Tuning a nanobody against an SmtB homolog

The target, an SmtB-like transcriptional repressor from Actinomycetota, or one domain of it: MSVAADPWSALADPTRRTVFARVAAGPCSVTEIARDLPVSRPAVSQHLRVLLDAQLVDVRKQGRERVYRPRPDGLAAMRRELEGYWTQTLTTFKHLAERAYAEEGNPPS

The starting nanobody: QVQLQESGGGLVQAGGSLRLSCAASGSIDNIFSMGWYRQAPGKQREFVAISLFGIKTYAGSVKGRFTISRDNAKNTVYLQMNSLEPEDTAVYYCNVLDDEEFYWGQGTQVTVSA

Here is the predicted structure of the unmutated complex.
């Protein structure tokens, strides 16, 4: 049984991040990505397959070319997770500051 | 609808620098990426740079010379262009992915003289 790939694991590879960012700049083919980035065509194809499996990109056939574009729901899910981590981090800072203030002996009197 | 306003283009000598800006305004939902393309006369529009969740990616022809950055509070993207060459002469367009749609600016002319 196959489980959908984790988007965060799919973006652990630095080169794959650049391929994904290029797709997020606008719909593009393997040829366009390989022309624009210092990544070989076979490597681009392999990175795109991983991004497809992680549901970060979609592909459609337009004429004789396969055109990739970012999936909006994948991007929205990543934003929500990042915003959740950010909120949790800020809440943690708030609690640590409050504990430090109390531990420094700042009584209400 | 998202409106994009580009600025900072102009005429510069080879080896010089320019800084382009593009501010997004209007009905903004969720800006995911902001980036730059360029189009030279008689050529197709080509990718230059993009910023997505802090991931910065450049076309090979500009890597090391151009730097993209964003000010998310102002919904503004910048392109710092150093070591400019005559081959960099083009109309530079910013683009934005807001929610599900790509929006494009009107373009700003950059001309690099020999």
């Amino acid at each position: 049984m196959s489980v959908a790939a984790d988007p965060w694991s799919a973006l652990a590879d630095p080169t794959r991040r650049t391929v994904f960012a290029r797709v997020a700049a606008g719909p593009c083919s393997v040829t366009e990505i390989a022309r624009d980035l210092p990544v070989s065509r076979p490597a681009v194809s392999q990175h795109l397959r991983v991004l497809l499996d992680a549901q970060l990109v979609d592909v459609r056939k337009q004429g004789r070319e396969r055109v990739y574009r970012p999936r909006p729901d994948g991007l929205a899910a990543m934003r929500r997770e990042l915003e959740g981590y950010w909120t949790q981090t800020l809440t943690t800072f708030k609690h640590l500051a409050e504990r430090a203030y109390a531990e420094e002996g700042n009584p209400p009197s | 609808q998202v409106q994009l306003q580009e600025s900072g283009g102009g005429l510069v000598q080879a080896g010089g620098s320019l800084r382009l800006s593009c501010a997004a305004s209007g009905s903004i939902d969720n800006i995911f990426s902001m980036g730059w393309y360029r189009q030279a006369p008689g050529k197709q529009r080509e990718f230059v740079a993009i910023s997505l969740f802090g991931i910065k990616t450049y076309a090979g022809s500009v890597k090391g010379r151009f730097t993209i950055s964003r000010d998310n509070a102002k919904n503004t993207v910048y392109l710092q262009m150093n070591s400019l060459e005559p081959e960099d002469t083009a109309v530079y367009y910013c683009n934005v992915l807001d929610d599900e749609e790509f929006y494009w600016g009107q373009g700003t002319q950059v001309t690099v003289s020999a």

The site is mostly helical. It runs along the target's Arg17 to Ala25, continues into a loop at Gly26 and Pro27, and takes in Asp36 and a stretch from Arg69 to Leu82. The nanobody meets it with all three binding loops (CDRs) and part of its framework. Residues are numbered sequentially along each chain, without an antibody numbering scheme.

All structures here are computer models, and the binding effects are predicted from them rather than measured. Each mutant is compared with the incumbent, the best design so far, and every replacement is in the nanobody.

1. Is the N30S, S33T mutant predicted to bind more tightly or more loosely than the starting design? Far more loosely. In CDR1, Asn30 grazes the target's Arg79, and Ser33 hydrogen-bonds to the backbone of its Ala24. Both replacements are small and polar, yet the mutant has no reliable modelled pose, so contacts cannot explain the drop.

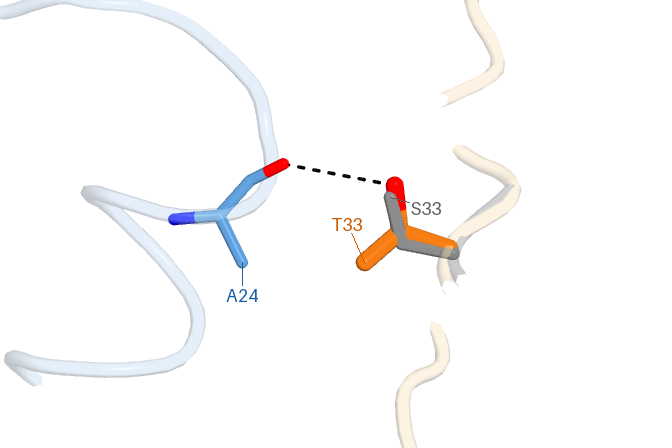
S33T beside the target's Ala24, with the old side chain gray, the new one orange and target residues blue. The close-ups each come from a single predicted structure, whose polar contacts are dashed; some don't hold up in repeat predictions, and the text doesn't count them.

2. Is predicted complex formation favoured or disfavoured by I55W, T57N and F102Y? Disfavoured. CDR2's Ile55 and Thr57 rest on the target's Arg17 and Thr18, while CDR3's Phe102 covers its Ala24 to Pro27 and Pro70. The mutant's placement is uncertain. Tryptophan may be too bulky, or asparagine too polar, but no replacement is tested alone.

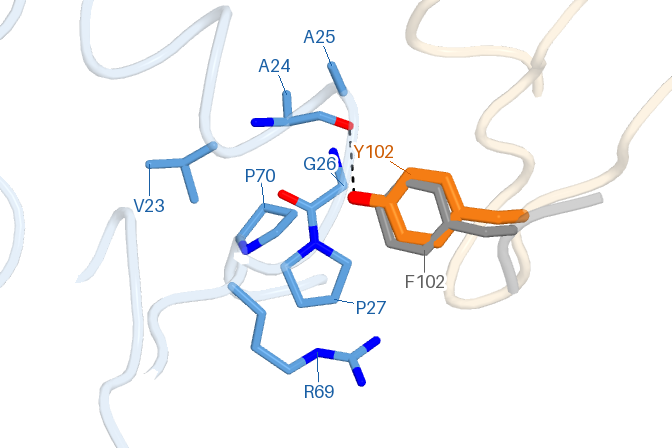
F102Y near the target's Val23 to Pro27, Arg69 and Pro70.

3. Tighter or looser predicted binding after I50F, T57N and E100Q? Much looser. CDR2's Ile50 lies against the target's Ala21, Ala24 and Ala25, with Thr57 on its Thr18. CDR3's Glu100 touches the target's Pro72 and bonds through its backbone to Arg69. No dependable pose emerges; a rigid ring at 50 may fit poorly against the alanines.

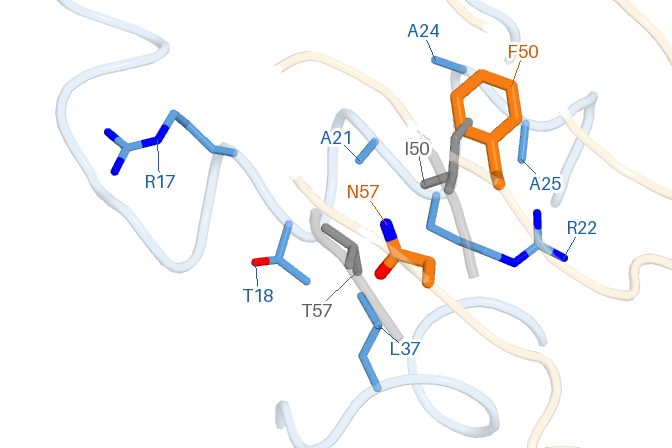
I50F and T57N by the target's Thr18, Ala21, Ala24 and Ala25.

4. Which way does predicted binding move with F53L, I55V and N95G? Sharply downward. CDR2's Phe53 nestles among the target's Leu75, Met78, Arg79 and Leu82, and Ile55 meets its Arg17. CDR3's Asn95 hydrogen-bonds to the target's Ala25 backbone. The new contacts are unclear, but all three side chains shrink, which plausibly sacrifices packing and that bond.

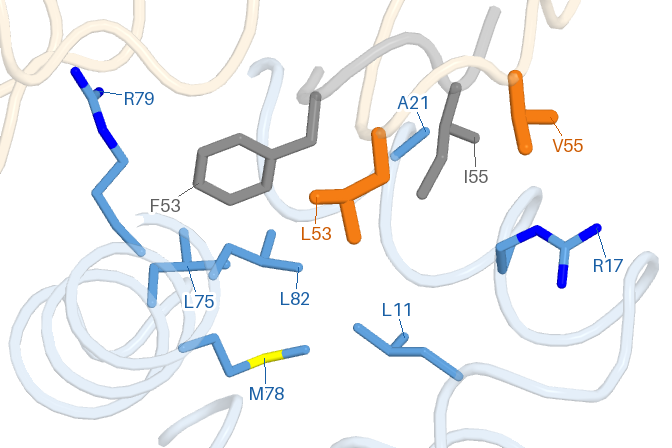
F53L and I55V with the target's Arg17, Leu75, Met78, Arg79 and Leu82.

5. Are F32E, A59N and E100L together a favourable change for predicted binding? No, strongly unfavourable. CDR1's Phe32 leans on the target's Leu75, Ala76 and Arg79, CDR2's Ala59 skims its Asp36, and Glu100 meets its Arg69 and Pro72. The model cannot place this mutant reliably. Burying a charge against Leu75 could be costly, even with an arginine nearby.

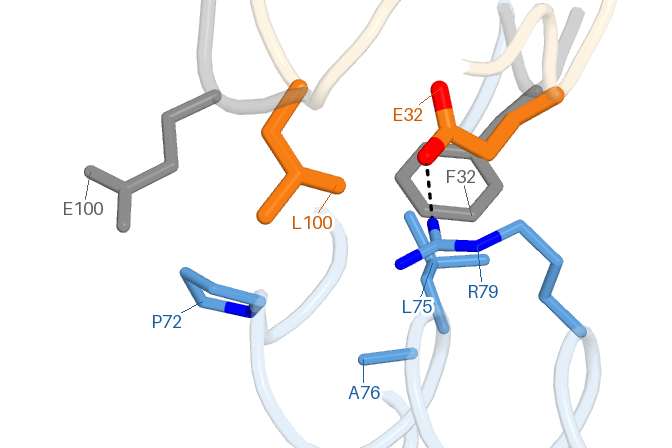
F32E and E100L near the target's Pro72, Leu75, Ala76 and Arg79.

6. Is the F53E, T57S, D99W mutant expected to be a tighter or a looser binder? Much looser. Phe53 loses the ring that sits by the target's Leu75 and Met78, Thr57 loses a methyl beside its Thr18, and CDR3's Asp99, which only brushes its Pro72, becomes bulky. With no trustworthy pose, a charge on that greasy patch is only a suspect.

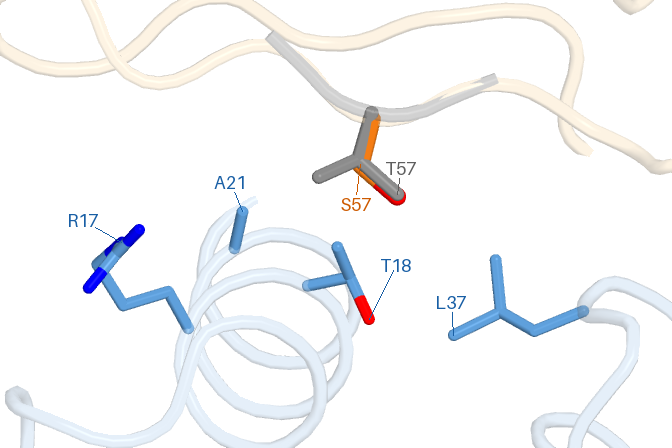
T57S, overlaid on the incumbent's pose, near the target's Arg17, Thr18, Ala21 and Leu37.

7. Do N30S and F102Y favour or disfavour the modelled complex? They favour it greatly, and this mutant becomes the incumbent. Ser30 hydrogen-bonds to the target's Arg79, which Asn30 only grazed. Tyr102 gives up the target's Pro70 but still covers Ala24 to Pro27, and gains a hydrogen bond to the Ala24 backbone as the nanobody's Ser33 loses its own. Tyrosine probably suits this spot by offering both a ring and a hydroxyl, though the two replacements share the credit. Each has appeared in a losing mutant, so their company evidently matters.

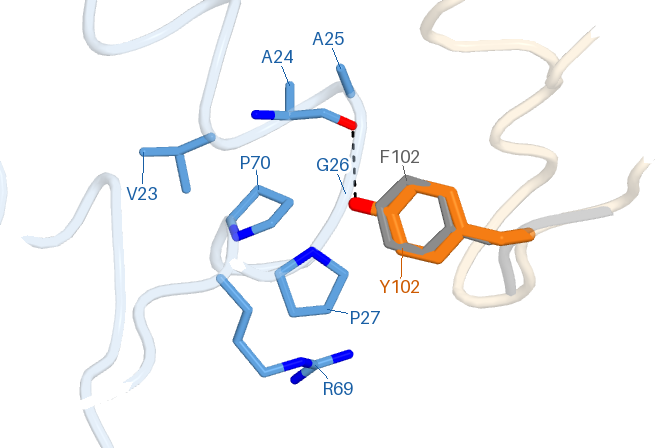
F102Y with the target's Val23 to Pro27, Arg69 and Pro70.

8. Tighter or looser in the prediction after S30Y and I31E? Far looser. CDR1's Ser30 bonds to the target's Arg79, and Ile31 just reaches the same residue. Glutamate might seem a natural partner for arginine, but no convincing pose results. The bulk at 30 or the charge at 31 may unsettle the loop.

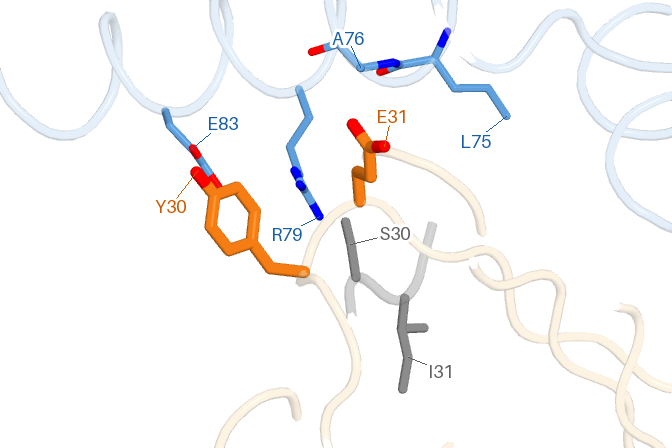
S30Y and I31E, overlaid on the incumbent's pose, near the target's Leu75, Ala76, Arg79 and Glu83.

9. In which direction do S30G, F32Q and F53T shift predicted binding? Steeply downward. Glycine removes the hydroxyl that Ser30 offers the target's Arg79, while Phe32 and Phe53, both on the helix around its Leu75, turn polar. The mutant's contacts are unresolved, but losing both rings probably leaves that surface poorly covered.

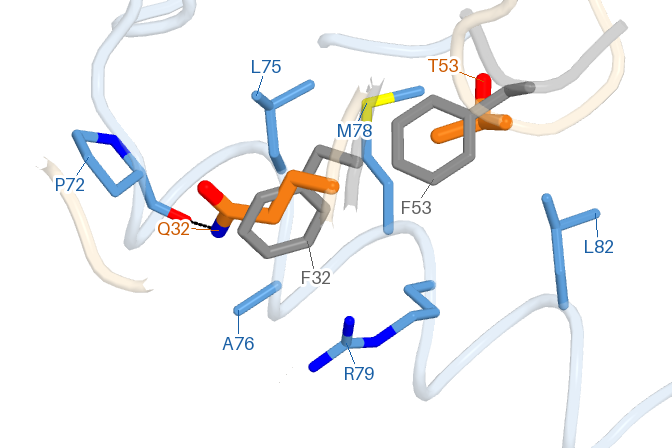
F32Q and F53T by the target's Leu75, Ala76, Met78, Arg79 and Leu82.

10. Would S33T, K56L and T57V be a favourable change in the model? Yes, favourable, and all three pass into the incumbent. Thr33 presses on the target's Ala24, which Ser33 now scarcely reached, while the nanobody's Ile50 and Leu52 let go of it. Val57 keeps the target's Thr18 and trades Leu37 for Ala21. CDR2 position 56 makes no lasting contact with either side chain. Added methyl groups plausibly suit these alanines. S33T also featured in the first mutant, so its value may depend on its neighbours.

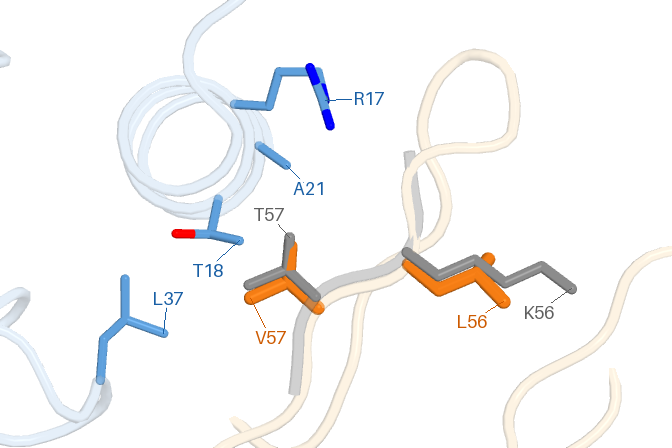
T57V and K56L near the target's Arg17, Thr18, Ala21 and Leu37.

11. Is the F32L, I50T, L52V mutant a tighter or a looser predicted binder than the incumbent? Looser. Leu32 keeps the target's Leu75 but loses Ala76 and Arg79. Thr50 keeps Ala25 but loses Ala21, and CDR2's Val52 keeps Ala21 while exchanging Phe20 for Ala24. The nanobody's Phe53 also loses a contact with the target's Trp8. The smaller side chains seem to leave the interface underfilled.

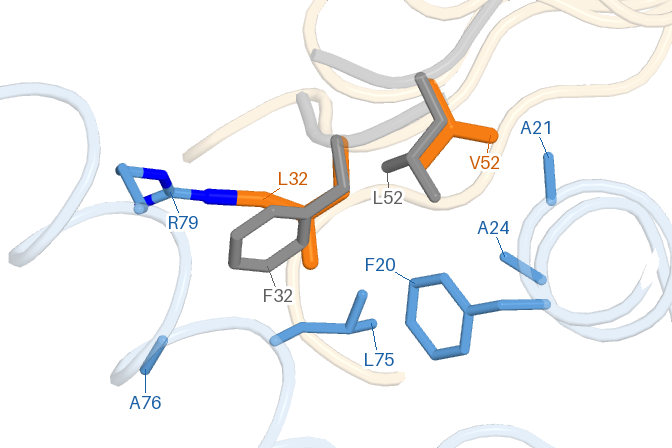
L52V and F32L with the target's Phe20, Ala21, Ala24, Leu75, Ala76 and Arg79.

12. Is complex formation expected to be favoured or disfavoured by I31L and L52Y? Heavily disfavoured. Ile31 bonds through its backbone to the target's Arg79, and Leu52 fits against its Phe20 and Ala21. The model settles on no clear arrangement. Tyrosine may overfill the space at 52, or the different branching at 31 may disturb CDR1.

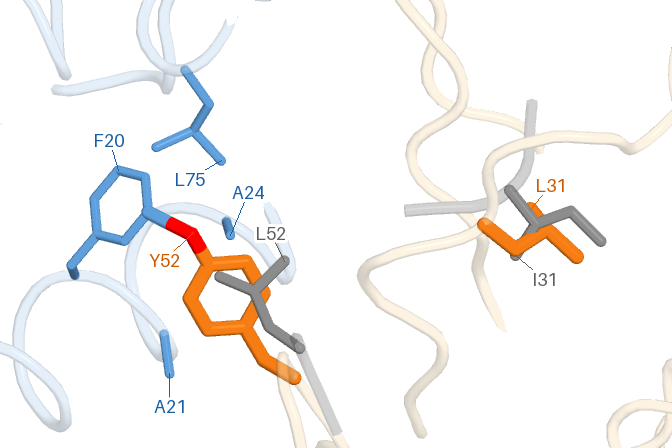
L52Y and I31L near the target's Phe20, Ala21, Ala24 and Leu75.

13. Tighter or looser modelled binding after F32V, V57K and Y102L? Much looser. The rings of Phe32, on the target's Leu75, Ala76 and Arg79, and Tyr102, on its Ala24 to Pro27, both disappear. Val57, against the target's Thr18 and Ala21, becomes long and charged. Any of these could hurt, and the pose is too doubtful to say which.

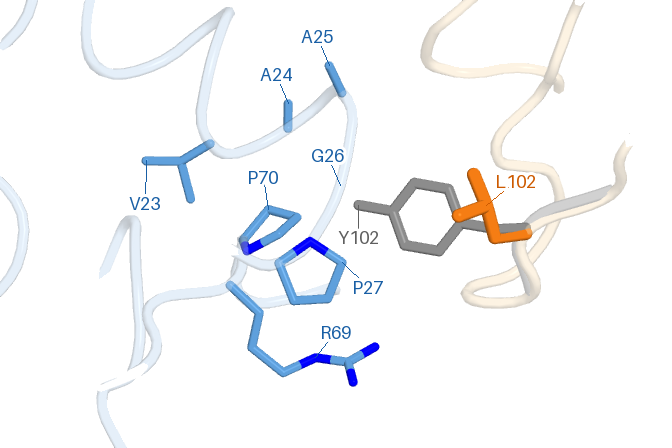
Y102L, overlaid on the incumbent's pose, near the target's Val23 to Pro27 and Pro70.

14. Where does predicted binding go with V57L, N95M and Y102N? Far downward. Val57 grows beside the target's Thr18 and Ala21, as does Asn95, here only just touching its Ala25. Nothing firm can be said of the new contacts. Asparagine at 102 can form hydrogen bonds, but probably cannot match tyrosine's reach or its cover of the target's Gly26 and Pro27.

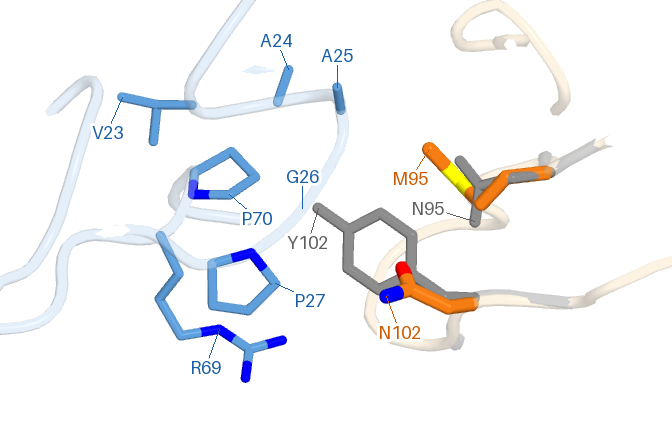
Y102N and N95M, overlaid on the incumbent's pose, near the target's Ala24 to Pro27.

15. Are I28T, D29E and Y58V predicted to be favourable for binding? Yes, favourable, and this mutant takes over as incumbent. In CDR1, position 28 has no steady contact before or after, while Glu29 gains a bond from its backbone to the target's Arg79, where Asp29 had none. CDR2's Tyr58 skimmed the target's Asp36 and Leu37; Val58 skims only Leu37. Meanwhile Ser30 loses its bond to Arg79, and Val57 its contact with Ala21. These trades do not clearly explain the gain, though CDR1 may sit more comfortably.

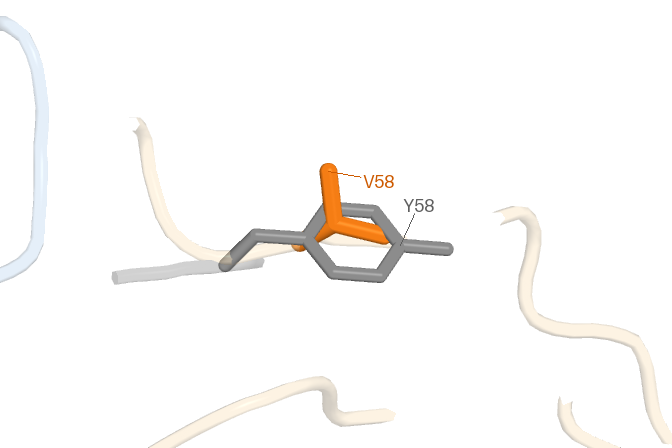
Y58V, with no target residue close enough to be drawn.

16. Should the L52A, I55Q, Y102S mutant bind more tightly or more loosely, by prediction? Far more loosely. Leu52 now spans the target's Phe20, Ala21 and Leu75, Ile55 rests on its Arg17, and Tyr102 still holds its Ala24 to Pro27. The mutant has no credible pose. All three replacements shed nonpolar surface, and serine's hydroxyl is probably too close to its own backbone to stand in for tyrosine's.

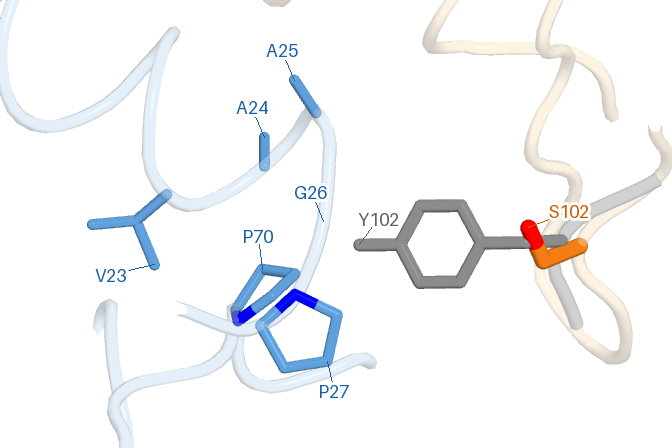
Y102S, overlaid on the incumbent's pose, near the target's Val23 to Pro27 and Pro70.

17. Is the computed complex favoured or disfavoured by F53L, V57I and V58L? Strongly disfavoured. Phe53 contacts the target's Trp8, Met78 and Arg79, Val57 meets its Thr18, and Val58 hardly reaches its Leu37. Every side chain stays hydrophobic, yet the placement becomes unreliable. Shape may matter as much as greasiness: this is the second losing mutant with F53L, though neither isolates it.

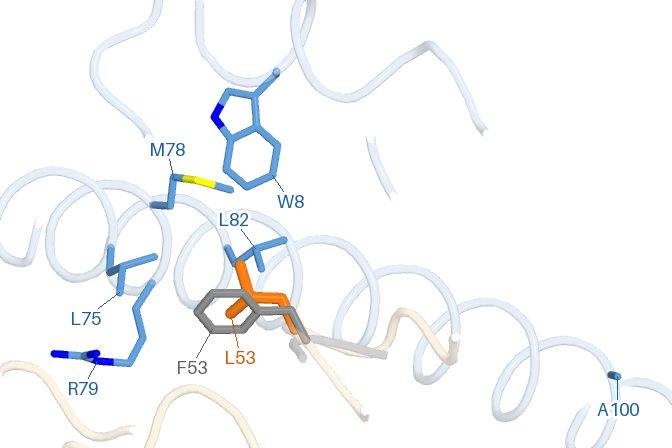
F53L with the target's Trp8, Leu75, Met78, Arg79 and Leu82.

18. Tighter or looser predicted binding after S30D, V58Y and Y102H? Much looser. Ser30, now at the fringe of the target's Arg79, gains a charge, and position 58 regains its tyrosine near the target's Leu37. No secure pose shows what follows. Histidine keeps a ring at 102, but may be too short to both cover the target's loop and bond to its Ala24.

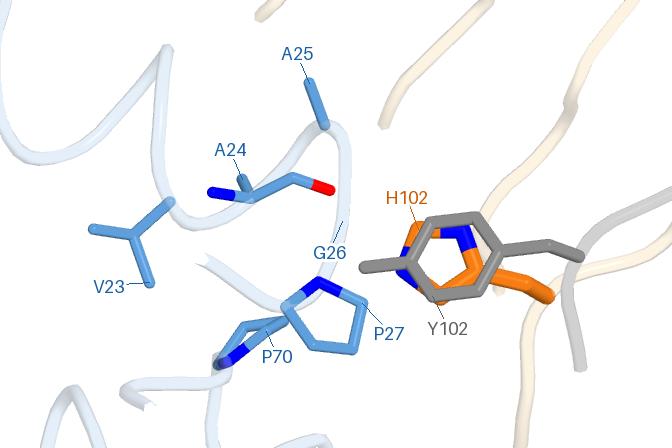
Y102H near the target's Val23 to Pro27 and Pro70.

The best design overall is mutant 15, which carries I28T, D29E, N30S, S33T, K56L, T57V, Y58V and F102Y. It has a confidently modelled interface and is predicted to bind far better than the starting design.

Its sequence: QVQLQESGGGLVQAGGSLRLSCAASGSTESIFTMGWYRQAPGKQREFVAISLFGILVVAGSVKGRFTISRDNAKNTVYLQMNSLEPEDTAVYYCNVLDDEEYYWGQGTQVTVSA

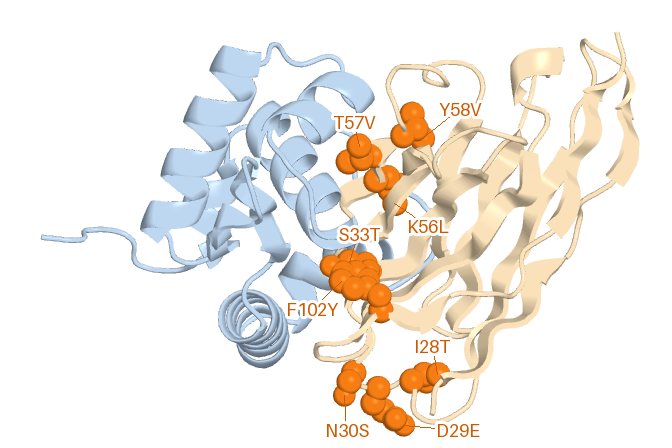
The whole final complex, with the target pale blue, the nanobody pale orange and the side chains that differ from the start as orange spheres.

What does this target want from a binder? The predictions favour close nonpolar cover of its Arg17 to Ala25 helix, supplied by the nanobody's Ile50, Leu52, Ile55, Val57 and Thr33. They favour phenylalanines at 32 and 53, the first on the target's Leu75, Ala76 and Arg79, the second on its Trp8, Met78 and Arg79. At 102 they favour tyrosine, which lies across the target's Ala24 to Pro27 and bonds to the Ala24 backbone.

Polar anchors complete the modelled fit. The nanobody's backbone at 29 and 31 holds the target's Arg79, and Asn95 bonds to its Ala25 backbone. In the framework, never varied here, Tyr37 bonds to the target's Arg22 and Ala25, Phe47 lies on its Arg22, Ala25 and Asp36, and Gly60 pairs with the Asp36 backbone.

The predictions disfavour mutants that shrink the side chains at 32, 53 or 102, move 50, 52 or 55 away from a medium hydrophobic shape, or put a charge at 30 to 32, 53 or 57. Because the replacements always come in groups, these warnings are patterns across mutants, and none is established for a single residue.